Interviewer: What surface does this nanobody cover on its target, uroporphyrinogen-III C-methyltransferase from Cytophagales?

The target sequence is: MNSPKLTLVGAGPGDPELITLKAIKALKSADVVLYDHLASQDLLEYAETAELVYVGKRGHKRGISQEQINELIVEKAFEKGHVVRLKGGDPFVFGRGVEEINFVTERGIPASYIPGVSSVNSIGLSGIPLTDRNSADGYWVITGHKKDGSLSSDIALASQSNSTLVILMGMSKLAEIEAIFSSQERTNVPVAIIQHVSTQNEKLAIGTVGSLVALAEENELTNPAVIVIGEVVNALKNGFGEALKEQISIYQRVA

The starting nanobody is: QVQLQESGGGLVQAGGSLRLSCAASGSTDGINIMGWYRQAPGKQRELVAHSFISGKTGYADSVKGRFTISRDNAKNTVYLQMNSLKPEDTAVYYCNAKQFPSSYTVYDYWGQGTQVTVSS

Predicted starting complex, target first:
Amino acid sequence: MNSPKLTLVGAGPGDPELITLKAIKALKSADVVLYDHLASQDLLEYAETAELVYVGKRGHKRGISQEQINELIVEKAFEKGHVVRLKGGDPFVFGRGVEEINFVTERGIPASYIPGVSSVNSIGLSGIPLTDRNSADGYWVITGHKKDGSLSSDIALASQSNSTLVILMGMSKLAEIEAIFSSQERTNVPVAIIQHVSTQNEKLAIGTVGSLVALAEENELTNPAVIVIGEVVNALKNGFGEALKEQISIYQRVA
Amino acid sequence: QVQLQESGGGLVQAGGSLRLSCAASGSTDGINIMGWYRQAPGKQRELVAHSFISGKTGYADSVKGRFTISRDNAKNTVYLQMNSLKPEDTAVYYCNAKQFPSSYTVYDYWGQGTQVTVSS
Repeated sequence: MNSPKLTLVGAGPGDPELITLKAIKALKSADVVLYDHLASQDLLEYAETAELVYVGKRGHKRGISQEQINELIVEKAFEKGHVVRLKGGDPFVFGRGVEEINFVTERGIPASYIPGVSSVNSIGLSGIPLTDRNSADGYWVITGHKKDGSLSSDIALASQSNSTLVILMGMSKLAEIEAIFSSQERTNVPVAIIQHVSTQNEKLAIGTVGSLVALAEENELTNPAVIVIGEVVNALKNGFGEALKEQISIYQRVA
Repeated sequence: QVQLQESGGGLVQAGGSLRLSCAASGSTDGINIMGWYRQAPGKQRELVAHSFISGKTGYADSVKGRFTISRDNAKNTVYLQMNSLKPEDTAVYYCNAKQFPSSYTVYDYWGQGTQVTVSS
């Protein structure tokens, strides 16, 4: 009977080849793997001896709650030993990994964390660097809406900076984001919307933030998507950056 | 919308063999993982083996070397060849299938189970 433990594992942004060696080792040693649809199904093949437990959305039905996932982790850890919680991207980048670790450690279950490649760090695959010395002093990664559903006020602060703004979960707030930049007379700042980054289903649309709503609607972009605002969108000049973008199955640039 | 039909269970003497089969029917597109679990009386359900659509397989340590899972992807059917059976293998064996019809939809199906009894 194995000692209970939790390993919180980042699965990466979608491409199974972006999994880490530590994640592979954890999956191979797992007694139980809890996963949802955000982790590539190809990664489950590494869990040769583990029970595989799906904890996400089930067809048209809402999946189990985060509270139920937390209880299940504890239950499986005591019943089976080593639980691997396989989460899309990186568990500490808007992945609720802190909640899961705090819950199990409060109950005497040791936990560890293995980082994954975040969708934030994967935008380079779409030919868009996160930073560039000539284009950005840094970057902000901000949720598009807060727990109460409202837009994060930090977006307005970031819009005044020389930084790249990366917005996650922002597709329901496009009009508000557009209005913020328009109110500051910054409608010509480049923007990219990257749906399903790193996957074969990736869509990329590039334009200016003053036309953000139109850009999304005309290209039928939906969640999950990353919105990138800043001069970095066009920082890769002539050849290399455009070649990367043209490999994307749906790519649209609006002047 | 997927139904799983197990067959092949029964009574066998220790050291003997059985072959279980599980056929998936209905809307079977996107079934990528098929496998076998078992549950003995008074015990938790446990993994026996699983087969991925890629051809890769995995086994619980308790059955490795004795059981072989195989799969016919064209028929959406998975087989479990159980050799060198022990009384400890006595359980209800359940077929499981995981269906991924899109990147945002996952369905998880279970059969009704088939009894395997290994007598000494």

Designer: It covers a patch of helix, strand and loop, including the target's acidic Glu45 and Glu48, hydrophobic Leu44 and Leu52, and loops bearing His37 and His196. Numbering is sequential along each chain, not by antibody convention. Every structure and binding effect here is computed rather than measured.

Interviewer: Is the effect of F100Q with S103Y on affinity positive, negative, or null?

Designer: Positive, by prediction. In the binder's CDR3, Gln100 gives up phenylalanine's packing against target Tyr35 and Gln41. But where Ser103 only grazes target His37, Tyr103 rests against His37, Leu38, His196 and Pro224. That broader coverage may help, though neither replacement is isolated. Both enter the running best.

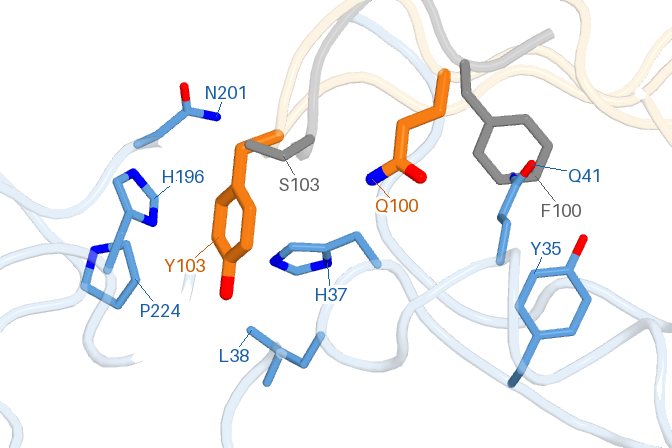
F100Q and S103Y near target Tyr35, His37, Gln41 and His196, with old side chains gray, new ones orange and target residues blue. In every panel, a dashed line is a polar contact in that particular model; the text follows the consensus of the predictions, so the two can differ.

Interviewer: If the running best acquires H50M, which way does binding move?

Designer: Sharply downward, most likely. Methionine at this CDR2 position still meets target Leu52 but cannot reproduce histidine's hydrogen bond to the Ala50 backbone. Framework contacts with target Glu51 and Glu79 also disappear, suggesting that the bond helps seat the binder.

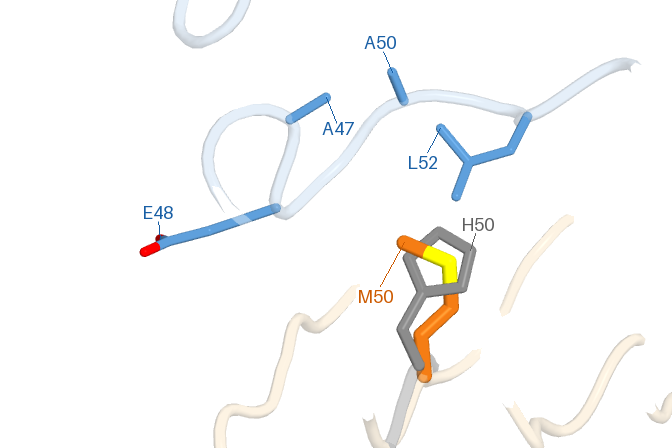
H50M beside target Ala50 and Leu52.

Interviewer: How would you describe the impact of S102K with Y103P?

Designer: Positive, most likely, and both are carried forward. Pro103 trades tyrosine's contacts for target Thr199 and Asn201, while Lys102 brushes Asn201 where serine has no steady partner. Binder Gln99 and Gln100 gain hydrogen bonds to target Gln41. Proline may stiffen CDR3 in a useful shape, but the credit belongs to the pair.

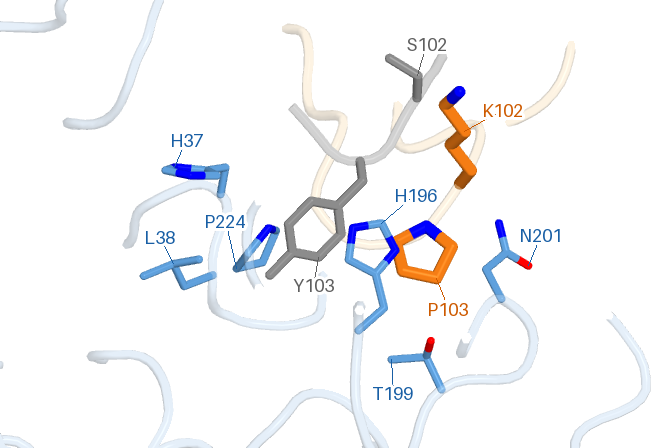
S102K and Y103P near target His196, Thr199 and Asn201.

Interviewer: Is G58R expected to increase affinity?

Designer: No, a large decrease is expected. Gly58 in CDR2 lies just within reach of target Glu48, so arginine might seem a natural partner, yet the variant has no reliable placement on the target. Crowding or lost backbone freedom is possible, but the contacts don't say.

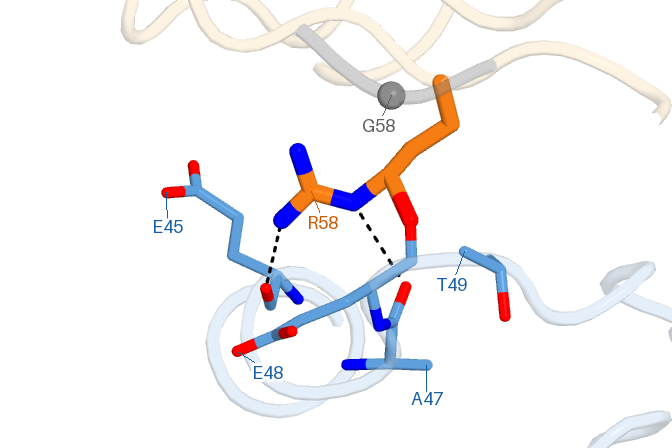
G58R near target Glu48 and Thr49.

Interviewer: Is the variant with T57Y and Q100L going to bind worse?

Designer: Yes, far worse in the prediction. Binder Thr57 only skims target Glu48, whereas Gln100 hydrogen-bonds to the Gln41 backbone, which a leucine side chain cannot do. The new arrangement is too uncertain to blame either replacement.

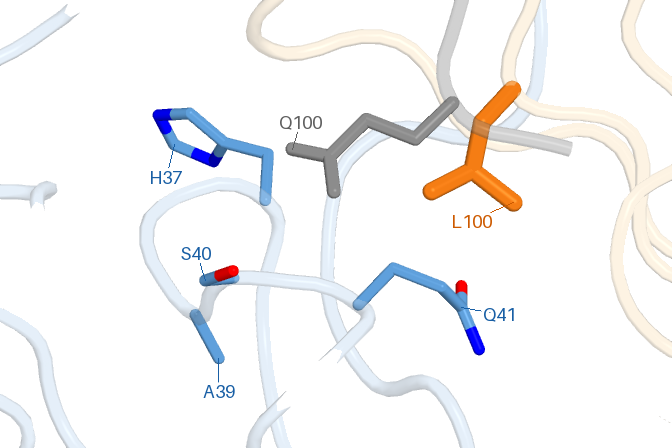
Q100L beside target Ser40 and Gln41.

Interviewer: Any binding benefit from K56N with Y104T?

Designer: None; it's a large predicted liability. Asn56 in CDR2 loses lysine's salt bridge to target Glu48. Thr104 in CDR3 keeps target His37, His196 and Pro224 but loses Leu38, Thr199 and the hydrogen bond to the Pro13 backbone. Either loss could matter.

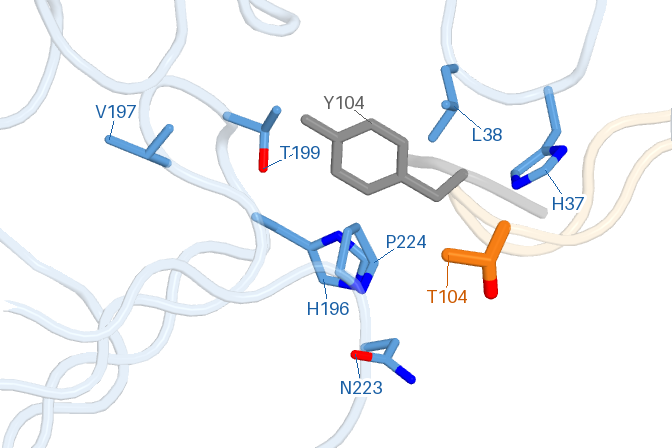
Y104T among target His37, Leu38, His196 and Pro224.

Interviewer: Is the effect of Y104L alone positive, negative, or null?

Designer: Negative, as modelled. Leucine preserves most of tyrosine's packing but loses target Thr199 and the bond to Pro13. Hydrophobic bulk apparently does only part of the job, and tyrosine's reach and hydroxyl may do the rest.

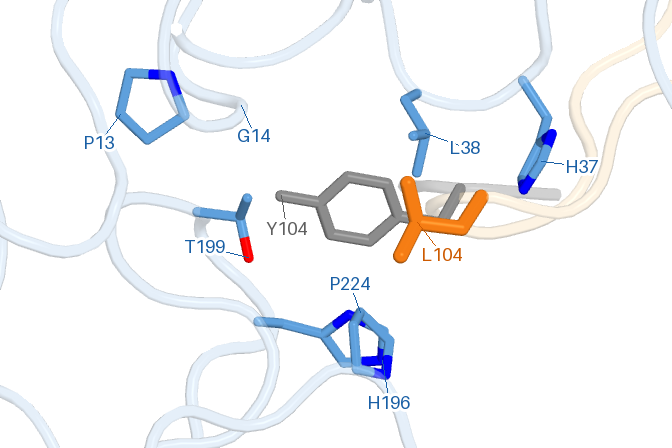
Y104L near target Pro13, His196 and Thr199.

Interviewer: Suppose the running best acquires K56D and V106M. Where does binding go?

Designer: Steeply downward, most likely. Aspartate puts a negative charge where Lys56 pairs with target Glu48, and methionine lengthens a CDR3 side chain already against target His37 and Tyr54. Repulsion and crowding are plausible, but no dependable complex emerges to show them.

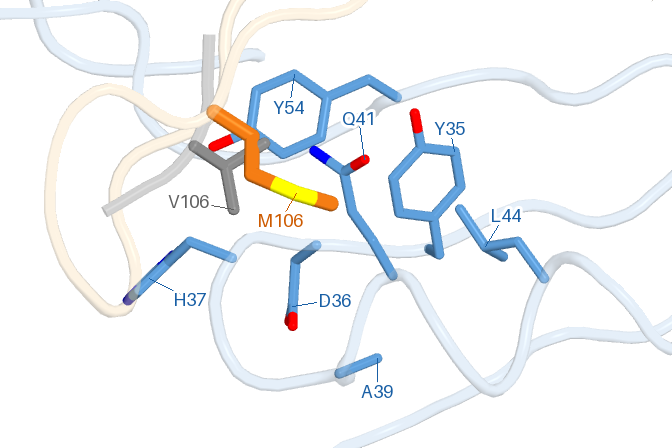
V106M near target His37 and Tyr54.

Interviewer: What is the impact of K56F with K98R?

Designer: Strongly negative, most likely. Phenylalanine cannot form the salt bridge to target Glu48. Arginine keeps the charge of Lys98 in CDR3, but its broader tip may not suit lysine's hydrogen bond to the target's Leu52 backbone. The variant's own contacts are unresolved.

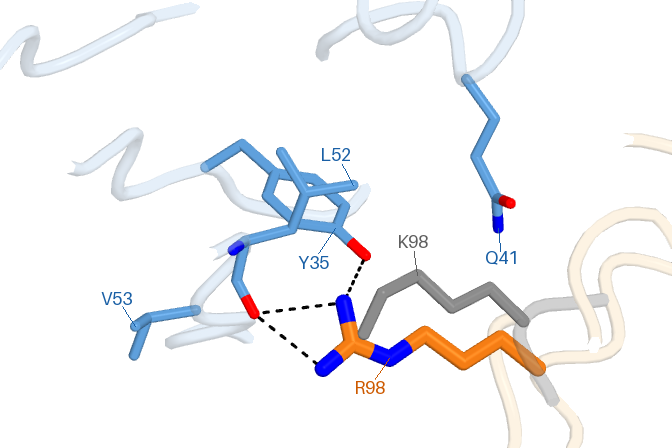
K98R beside target Tyr35 and Leu52.

Interviewer: Should K56S with V106P raise affinity?

Designer: No, a large drop is expected. Serine lacks the charge to pair with target Glu48, and proline constrains the backbone beside target His37 and Tyr54. Without a trustworthy bound structure, I can't apportion the damage.

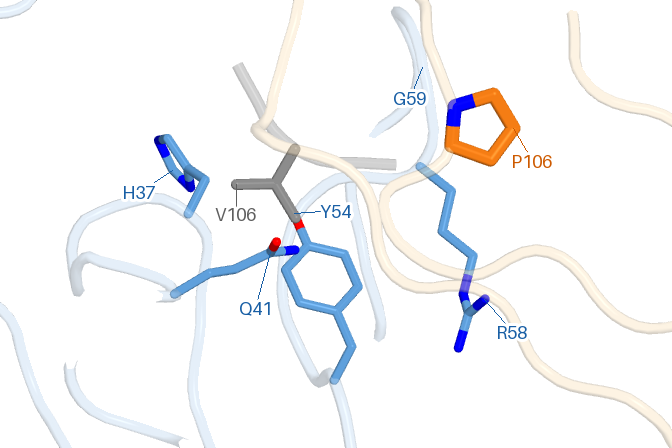
V106P near target His37 and Tyr54, with the variant laid onto the earlier design's pose.

Interviewer: Is the V106A variant going to bind worse?

Designer: No, it's predicted to bind better, and it becomes the running best. Alanine keeps valine's contacts with target His37 and Tyr54 and adds a hydrogen bond from its own backbone to Tyr54. The smaller side chain probably lets the loop settle closer.

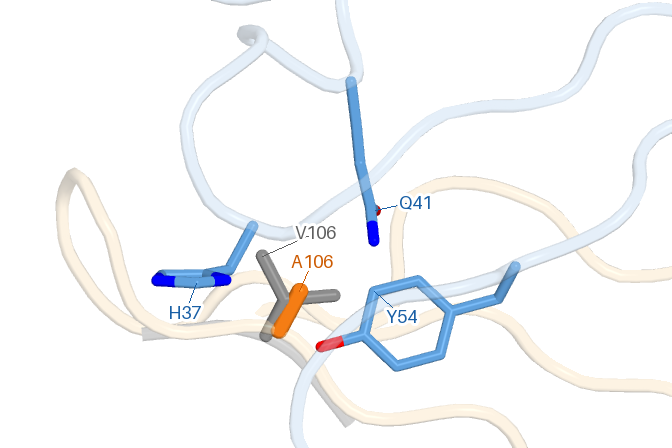
V106A beside target His37, Gln41 and Tyr54.

Interviewer: Any benefit from Q99I?

Designer: No predicted benefit and no harm, so Gln99 stays. Either residue bonds to target Gln41 through its own backbone, which may explain why this side-chain swap matters little.

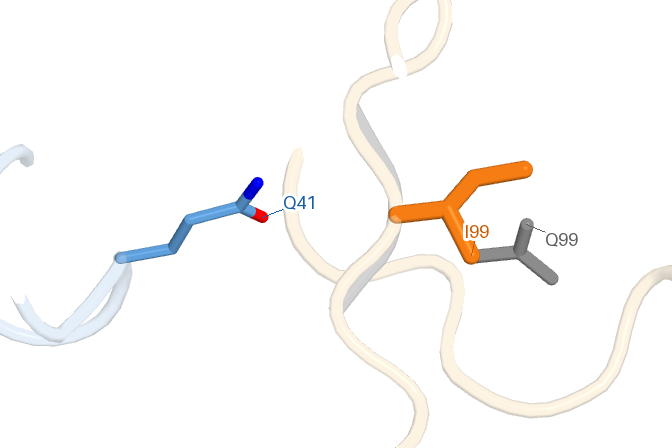
Q99I beside target Gln41.

Interviewer: Is P103H with T105I positive, negative, or null?

Designer: Strongly negative, by prediction. Ile105 reaches target Lys57 and Gly59, where threonine only grazes His37, but His103 loses proline's hold on Thr199 and Asn201. Binder Gln100 and Tyr104 also lose their hydrogen bonds to the target backbone, suggesting that CDR3 shifts unfavorably.

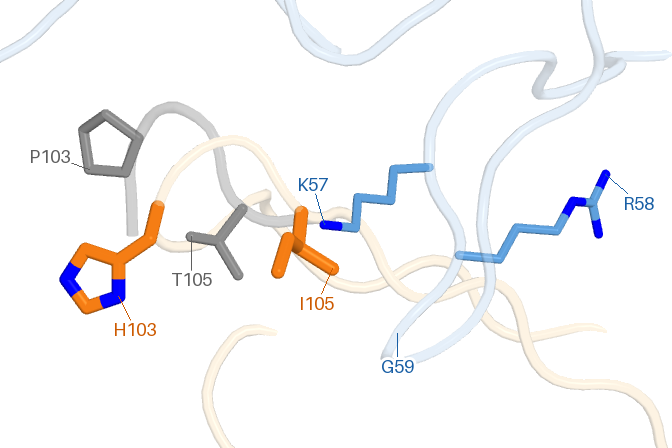
P103H and T105I with target Lys57, Arg58 and Gly59, the old binder laid onto the new pose.

Interviewer: With P103F alone, which way would binding move?

Designer: Downward, most likely. Phenylalanine keeps target Thr199 and exchanges Asn201 for Gly14. Since it still finds partners, proline's advantage may lie in shaping the loop.

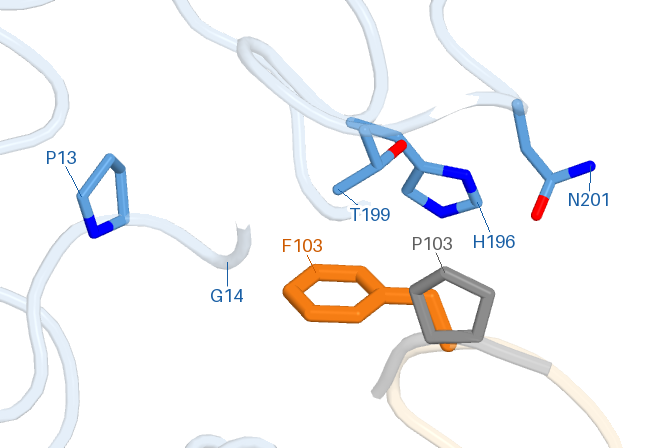
P103F near target Gly14, Thr199 and Asn201.

Interviewer: How would you describe the impact of I33F with Q99E?

Designer: Very negative, most likely. Ile33 in CDR1 rests against target Leu44, where a ring may not fit, and Glu99 brings negative charge near target Gln41 on an already acidic face. Both explanations are tentative, because the variant finds no convincing binding position.

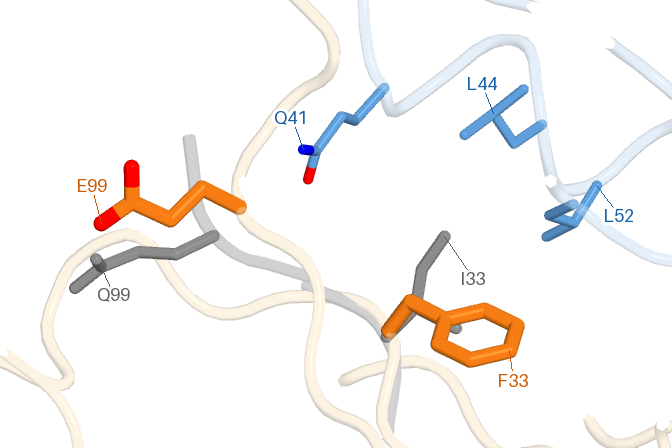
I33F and Q99E near target Gln41, Leu44 and Leu52, with the variant laid onto the earlier design's pose.

Interviewer: Is Y104G expected to increase affinity?

Designer: No, a decrease is expected. Glycine merely brushes target His37, giving up tyrosine's bond to Pro13 and its packing against Leu38, His196, Thr199 and Pro224. Binder Ala106 also loses its bond to target Tyr54, so Tyr104 may steady its neighbors.

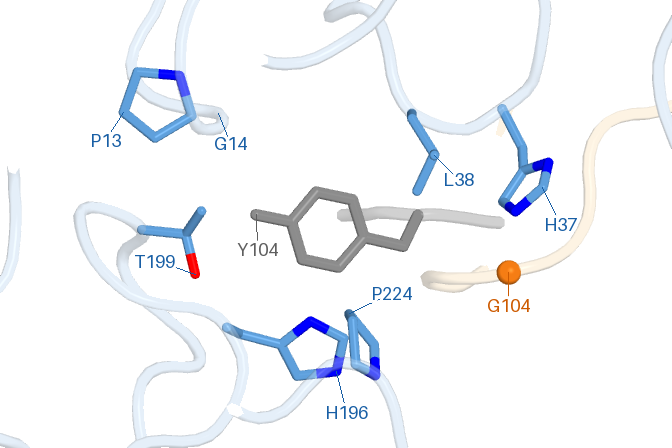
Y104G among target Pro13, Leu38, His196 and Pro224.

Interviewer: Which design comes out best overall?

Designer: The one carrying F100Q, S102K, S103P and V106A relative to the start. It is predicted to bind far better, with a confidently modelled interface.

Its sequence is: QVQLQESGGGLVQAGGSLRLSCAASGSTDGINIMGWYRQAPGKQRELVAHSFISGKTGYADSVKGRFTISRDNAKNTVYLQMNSLKPEDTAVYYCNAKQQPKPYTAYDYWGQGTQVTVSS

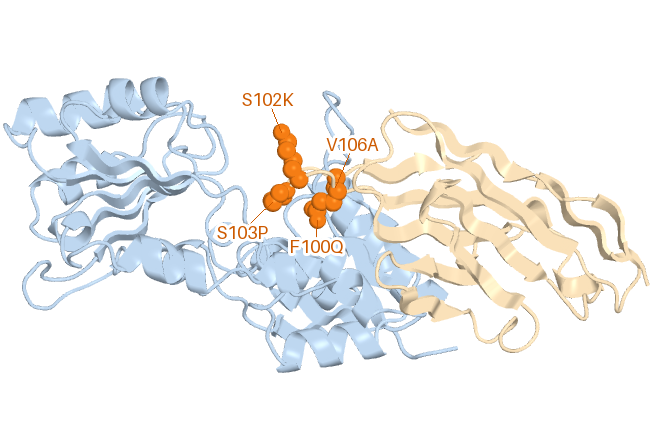
The whole final complex, with the target pale blue, the binder pale orange and side chains that differ from the start as orange spheres.

Interviewer: So what does this target want from a binder?

Designer: In CDR3, the predictions favor tyrosine at 104 to span the target's loops and bond to Pro13, proline at 103 against Thr199 and Asn201, and a small alanine at 106 whose backbone can reach Tyr54. They also favor polar groups that meet exposed target backbone: binder His50 most clearly, and probably Lys98 and Gln100. A positive charge at binder position 56, facing target Glu48, looks worth keeping, as does Ile33 against target Leu44, although neither is ever replaced alone.

They disfavor methionine at 50, arginine at 58, phenylalanine for Pro103 and smaller substitutes for Tyr104. On this surface, new packing seems a poor trade when it costs hydrogen bonds to the target's backbone.